The binder in this exercise covers a mostly helical face of Trafficking protein particle complex subunit 2, bordered by loops and short stretches of strand. It is a 63-residue minibinder with three helices.

Target sequence: MNSFFVMVGSDDTLLFENQVINNGKAASLASVGLSSGMDKADQKDVLTHFVLFSALDVVDEEMWRTQNMFLRKVDKFEEWEVSAFVTAGNIRFLILHDARNDDGIRTFFTRVYDLYMKMALNPFYKLNSPITSPSFAAKVRALADEHL

Starting binder: MSILKKVKRLIRLIAQMYKNGKISKESLEFYFELIEELMKENGFSDEEIEIVELAYRKVKKKK

Computed backbone of the complex, before any changes:
């Protein structure tokens, strides 16, 4: 399963981003024929961020329709889907993924939320500041490898 | 109104990535091309889209 994961703070600050790609299974997004002279990998990254950030509007609207923290299939781009998880403090986790795995994604979000809560207990961490801990990043990657 | 809010949010988020050194100037330009296309699809005028072009120049300017 290929996936792109971000965490967005309640004030729309980008807190964290990570990309998980299965080796040998990366479905290259067929490049859209744009006028930019950018290479294909950079175009994919921009499209990934555009899709993820565009989905925030849908997430904010859908959270009023349900009490579930996990919001599946809030948006779609070609064969890719966006799933979200909204914390009580309005921190938004977003994942762009190319395979249906609702149970794995739900578990991943729940485990990352546990990590976030433990990290946020640090009195030196300011709410809505970027998460720069290499340990946090490594644990998120391990969770992605295990559940996605 | 919701599209304009969406555009402002998109600009803010990508500007943060650029200022943090996560994307290139070329990627920033491409991102703004996508925003302008979104606005065209939603019936925005050339004058309204030019406001986004001004925002692009502001974000690209180094501090």
């Amino acid at each position: 399963m290929n996936s792109f994961f971000v965490m967005v703070g309640s004030d729309d600050t980008l807190l964290f981003e990570n990309q998980v790609i299965n080796n040998g299974k990366a479905a290259s997004l067929a490049s859209v024929g744009l006028s930019s002279g950018m290479d294909k990998a950079d175009q994919k990254d921009v499209l990934t961020h555009f899709v993820l950030f565009s989905a925030l509007d849908v997430v904010d609207e859908e959270m009023w329709r349900t009490q579930n923290m996990f919001l599946r299939k809030v948006d779609k781009f070609e064969e890719w889907e966006v799933s979200a998880f909204v914390t009580a403090g309005n921190i938004r986790f977003l994942i762009l993924h190319d395979a249906r795995n609702d149970d794995g994604i739900r578990t991943f979000f729940t485990r990352v939320y546990d990590l976030y809560m433990k990290m946020a207990l640090n009195p030196f961490y300011k709410l809505n500041s970027p998460i720069t801990s290499p340990s946090f990043a490594a644990k998120v990657r391990a969770l992605a490898d295990e559940h996605l | 109104m919701s599209i304009l809010k969406k555009v402002k949010r998109l600009i803010r988020l990508i500007a943060q990535m650029y200022k943090n050194g996560k994307i290139s100037k070329e990627s920033l330009e491409f991102y703004f091309e996508l925003i302008e296309e979104l606005m065209k699809e939603n019936g925005f005028s050339d004058e309204e889209i030019e406001i986004v072009e001004l925002a692009y120049r502001k974000v690209k300017k180094k501090k």

No experiment stands behind what follows: the structures and the binding outcomes are all computed predictions. Each candidate is made from the reference, meaning the best design so far, and compared with it. Edits always refer to the binder. The first reference is the starting design, which has no reliably modelled position on the target, so its contacts are unknown.

Candidate 1 makes R9Y and L13M in the first helix and E26Y in the second. Is that bad news for predicted binding?

Prediction: Yes, binding suffers. Two charged side chains give way to aromatic ones, but the binder still finds no dependable pose, so no contacts explain the drop.

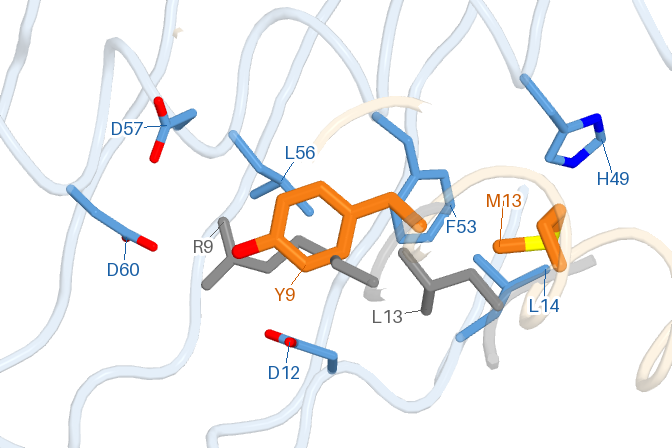
R9Y and L13M near target D12, F53, L56 and D57, with old side chains in gray, new ones in orange and target residues in blue. In every panel, a dashed line is a polar contact in that particular model; only those that persist from model to model count as bonds in the text.

Candidate 2 makes L13R alone, replacing a hydrophobic side chain in the first helix with a long, positive one. Does it improve modelled binding?

Prediction: No, it is a step back. The placement remains uncertain, so the arginine cannot be assigned any partner.

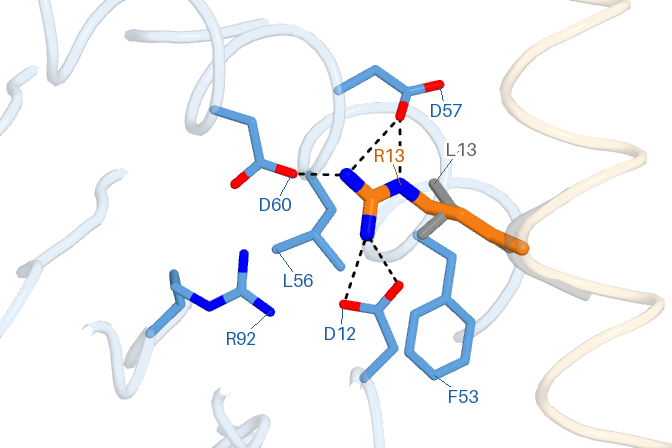
L13R with target D12, D57, D60 and R92, the old binder laid onto the new pose.

Candidate 3 combines K6R and L10F in the first helix with S27Q and I35V in the second. Do these edits hurt predicted binding?

Prediction: Yes, they hurt it. No trustworthy pose emerges, and the four edits cannot be judged separately.

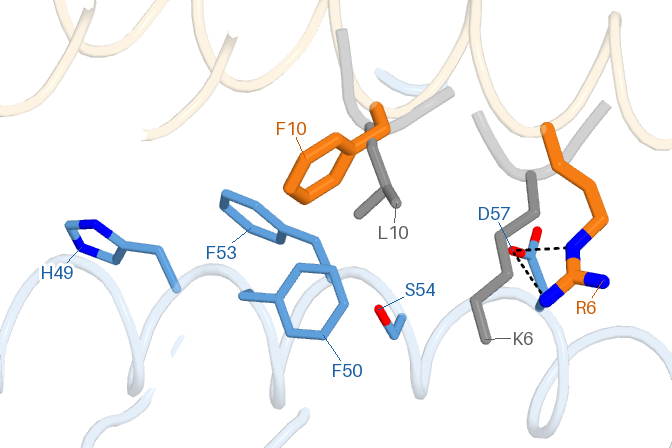
L10F and K6R beside target H49, F50, F53 and S54.

Candidate 4 has S2Y near the N-terminus, M17A in the first helix, and E33D and I35M in the second. Is it fair to say that it outperforms the reference in the model?

Prediction: No, it underperforms. Its position on the target is again unresolved, leaving the cause open.

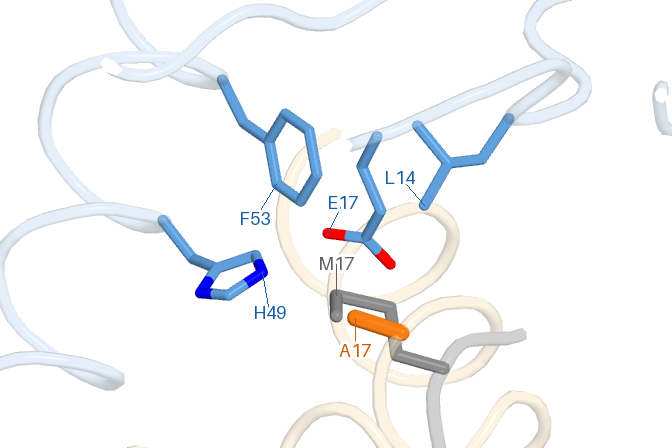
M17A near target L14, H49 and F53.

Candidate 5 carries L10A and M17R in the first helix and S27D and L34R in the second. Claim: it is expected to bind better than the reference. Agree or disagree?

Prediction: Disagree; it binds worse. The edits strip away hydrophobic bulk that an interface might use, though without a credible pose this is only a guess.

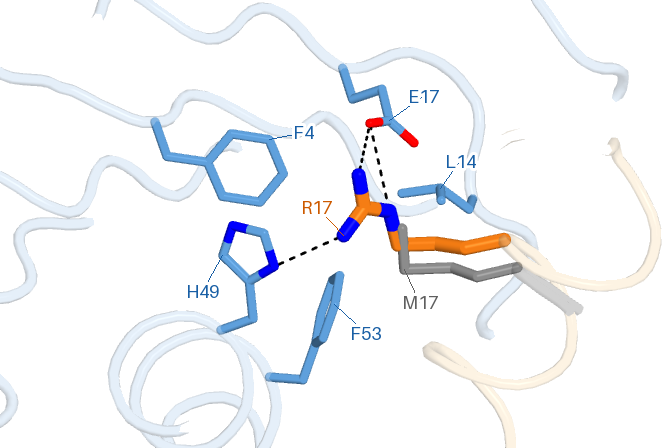
M17R near target L14, E17, H49 and F53.

Candidate 6 makes only L34F, exchanging a leucine in the second helix for a larger aromatic ring. Does that spell trouble for predicted binding?

Prediction: Yes, binding falls. The added ring alone does not settle the binder on the target, and the starting design remains the reference.

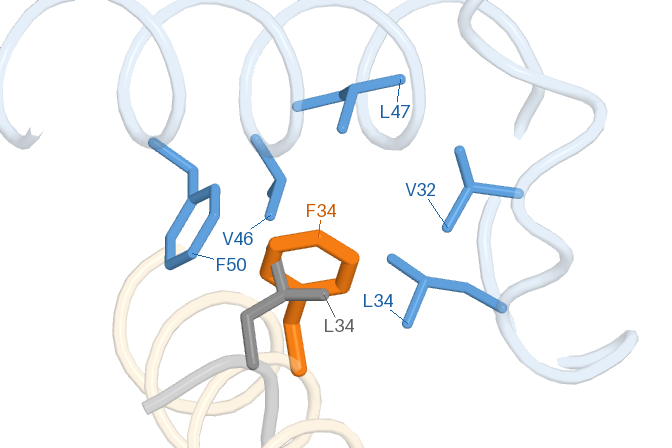
Binder edit L34F with target L34, V46, L47 and F50.

Candidate 7 brings together K6R and L10F in the first helix and L34F in the second. Is this an improvement in modelled binding?

Prediction: Yes, an improvement, and the binder now has a well-defined pose. Binder F10 lies against target H49, F50 and F53, while binder F34 nestles against target L34, V46, L47 and F50. Binder R6 only grazes target S54, D57 and V58.

The two rings probably work together, burying a hydrophobic patch around target F50 from two different helices. L34F did not suffice alone, and K6R with L10F lost in the company of other edits, so the credit goes to the combination. All three edits enter the reference.

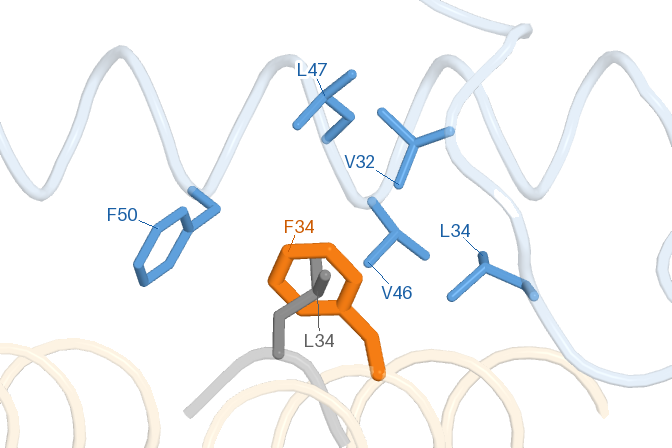
Binder edit L34F among target L34, V46, L47 and F50.

Candidate 8 makes F10M, F30M and Y31F. In the reference, F10 rests on target H49, F50 and F53. In the second helix, F30 touches target M38 and D42, and Y31 contacts target V46 and H49, with a hydrogen bond to the histidine. Does predicted binding suffer?

Prediction: Yes, severely, and the defined pose is lost. Flexible methionine may be a poor substitute for a flat ring at position 10, and phenylalanine lacks the hydroxyl of Y31. The share of each edit is unknown.

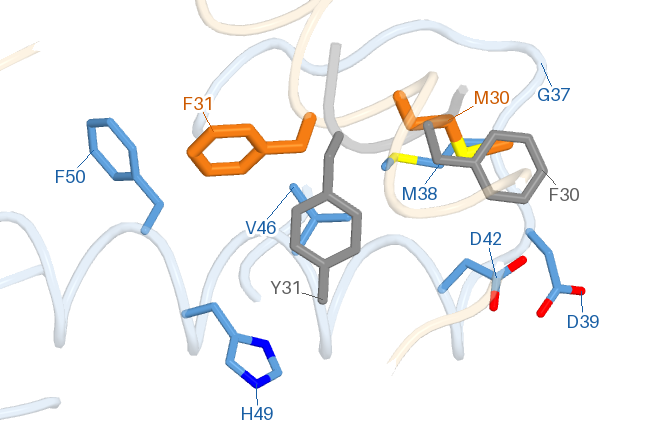
F30M and Y31F near target M38, D42, V46 and H49.

Candidate 9 applies L13R to the current reference, where L13 in the first helix leans on target D12 and F53. Can it be said to outperform the reference in the model?

Prediction: Yes, it outperforms it, and L13R is kept. R13 forms salt bridges with target D12, D57 and D60 and packs against D12 and L56. This acidic cluster appears to outweigh the nearby positive charge of target R92.

The pose also shifts. Binder R6 now rests on target F50 and hydrogen-bonds to S54 and the backbone of K76, while binder R9 gives up its salt bridges to target D12 and D57 and its contact with L56. The same edit lost in candidate 2, which suggests that the arginine pays off only once the rest of the interface holds it near these acids.

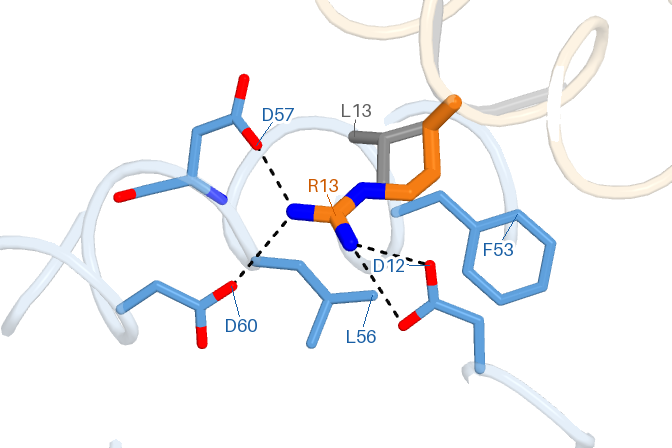
L13R with target D12, L56, D57 and D60, the old binder laid onto the new pose.

Candidate 10 makes K22Q in the loop between the first two helices. K22 forms a salt bridge with target D11, and both touches and hydrogen-bonds to target T13. Claim: the glutamine version is expected to bind better. Agree or disagree?

Prediction: Disagree; it binds worse. Q22 keeps the T13 contacts but offers D11 only a backbone hydrogen bond. Elsewhere, binder R13 gains contact with target F53 and binder M17 loses contact with target D12. The missing charge pair is the likeliest cause of the drop.

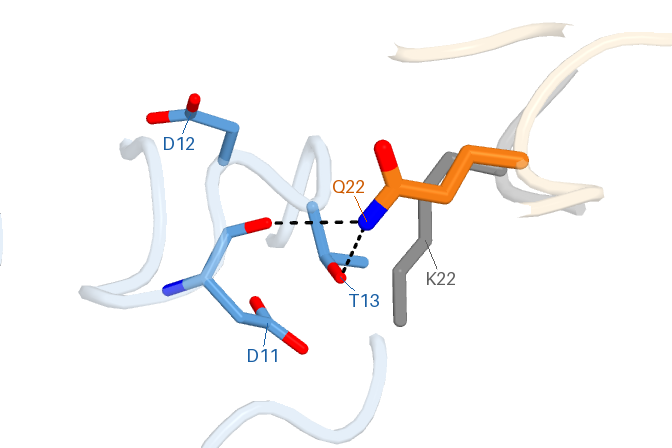
K22Q beside target D11, D12 and T13.

Candidate 11 makes I3V, V7L, F10L and K22Y. Along the first helix, I3 brushes target F77, V7 sits on target F50, and F10 covers target H49, F50 and F53. K22 engages target D11 and T13. Is this bad news for predicted binding?

Prediction: Yes, very bad, and no reliable pose survives. Losing both the ring at position 10 and the charge at 22 could account for it, although the other two edits may contribute.

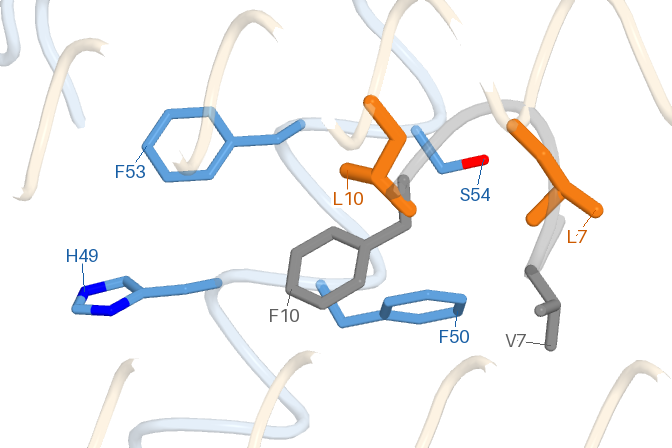
F10L and V7L near target H49, F50, F53 and S54.

Candidate 12 changes the first helix with R9H, F10I, R13V and M17W. R9 lies along target S54 and D57 and pairs with E61, and F10 sits on the target's aromatic patch. R13 bridges to target D12, D57 and D60, and M17 touches target D12 and F53. Does modelled binding improve?

Prediction: No, it regresses sharply, and the placement becomes uncertain. Two arginines facing acidic residues disappear along with the F10 ring, which plausibly undermines electrostatics and packing at once. The effect of the bulky tryptophan cannot be separated out.

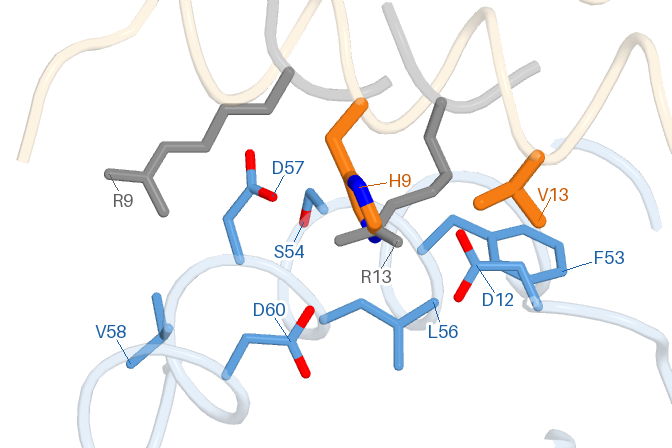
R13V and R9H near target D12, S54, D57 and D60.

Candidate 13 makes F10I, K22H, F30A and F34Y. F10 and K22 have the partners already described, F30 now only skims target M38, D42 and V46, and F34 presses on target V46, L47 and F50. Do these edits hurt predicted binding?

Prediction: Yes, greatly, and the model can no longer place the binder with confidence. Position 10 again loses its ring, histidine is an unreliable source of positive charge, and tyrosine may bring a hydroxyl into a greasy site. No one edit can be singled out.

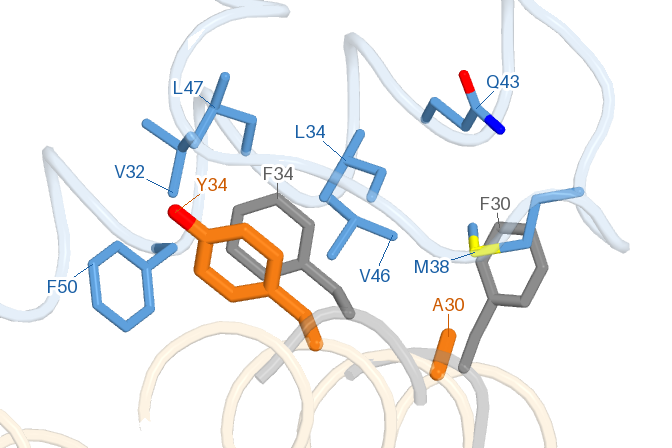
F34Y and F30A near target M38, V46, L47 and F50.

Candidate 14 alters the second helix with F30D, Y31F and E33M. F30 lightly touches target M38, D42 and V46, Y31 contacts target V46 and hydrogen-bonds to H49, and E33 has no steady partner. Would you say it beats the reference in the model?

Prediction: No, it falls short, though it keeps a defined pose. D30 touches target M38, and M33 just reaches target G37. F31 still packs against target V46 and H49, but the hydrogen bond is gone, and binder F10 also loses contact with H49. A weaker hold on that histidine and a negative charge near target D42 are both plausible causes.

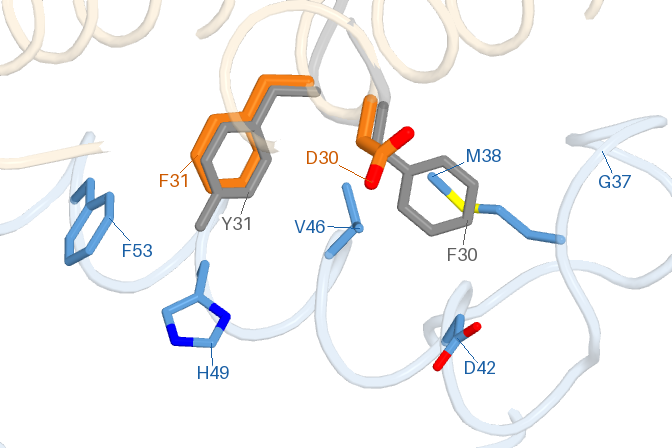
Y31F and F30D with target M38, D42, V46 and H49.

Candidate 15 makes F30K alone, replacing the ring that sits loosely beside target M38, D42 and V46. Claim: it is expected to bind better than the reference. Agree or disagree?

Prediction: Agree, it binds better, and F30K is carried forward. K30 forms a salt bridge with target D42, and binder E37 picks up a contact with target S36. A complementary charge seems more useful here than a poorly packed ring, which fits the loss seen in the candidate carrying aspartate at this position.

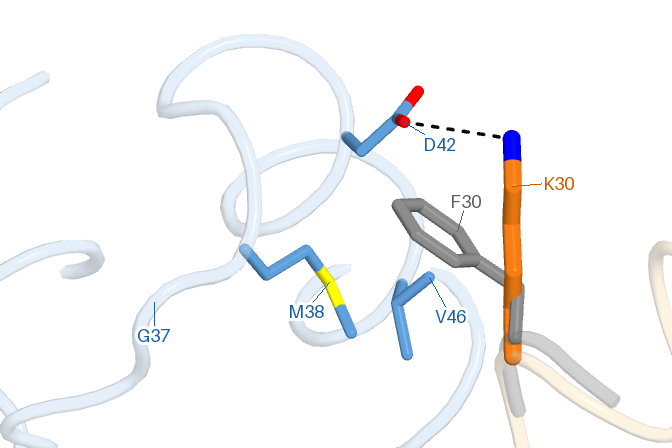
F30K beside target M38, D42 and V46.

Candidate 16 makes V7I and Q16K in the first helix and E53K and K62L in the third. V7 rests on target F50, while Q16, E53 and K62 make no steady contact with the target. Is this bad news for predicted binding?

Prediction: No, good news: binding rises, and all four edits are kept. I7 stays on target F50, binder I3 now joins it there, and K16 forms a salt bridge with target D12. K53 and L62 remain out of steady contact. Fuller packing and the added charge pair are reasonable explanations, but neither is tested alone.

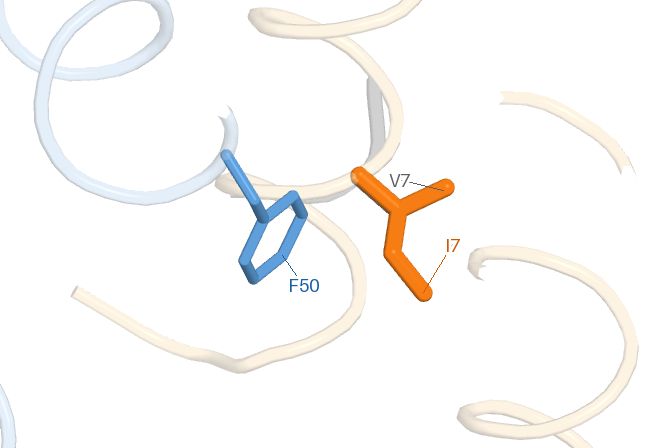
V7I against target F50.

Candidate 16 is the best design overall, with a confidently modelled interface and far better predicted binding than the start. It carries K6R, V7I, L10F, L13R, Q16K, F30K, L34F, E53K and K62L.

Final binder: MSILKRIKRFIRRIAKMYKNGKISKESLEKYFEFIEELMKENGFSDEEIEIVKLAYRKVKKLK

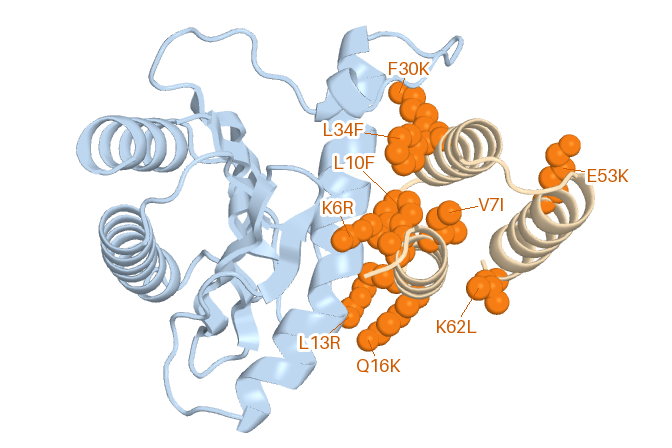
The final complex, with the target in pale blue, the binder in pale orange and the side chains that differ from the start as orange spheres.

The predictions favor a binder that covers the hydrophobic patch around target F50 and meets the surrounding acids with positive charge. At the center, they favor phenylalanine at binder position 10, against target H49, F50 and F53, and at position 34, against target L34, V46, L47 and F50. Binder I3, I7 and L38 fill in around target F50, and binder M17 rests on target F53. Tyrosine at binder position 31 supplies both packing and a hydrogen bond to target H49.

Around that core, the models favor arginine at binder position 13 for target D12, D57 and D60, lysine at 22 for target D11, and lysine at 30 for target D42. Each is supported by a single-edit comparison. In the final model, binder R6, R12 and K16 extend the pattern by pairing with target D75, D57 and D12, respectively.

The predictions argue against removing the charge at binder position 22 and against counting on the arginine at 13 before the core is seated. On the weaker evidence of combined edits, they also discourage replacing the ring at 10 with an aliphatic side chain, removing the hydroxyl at 31, adding one at 34, or placing an acid at 30 near target D42.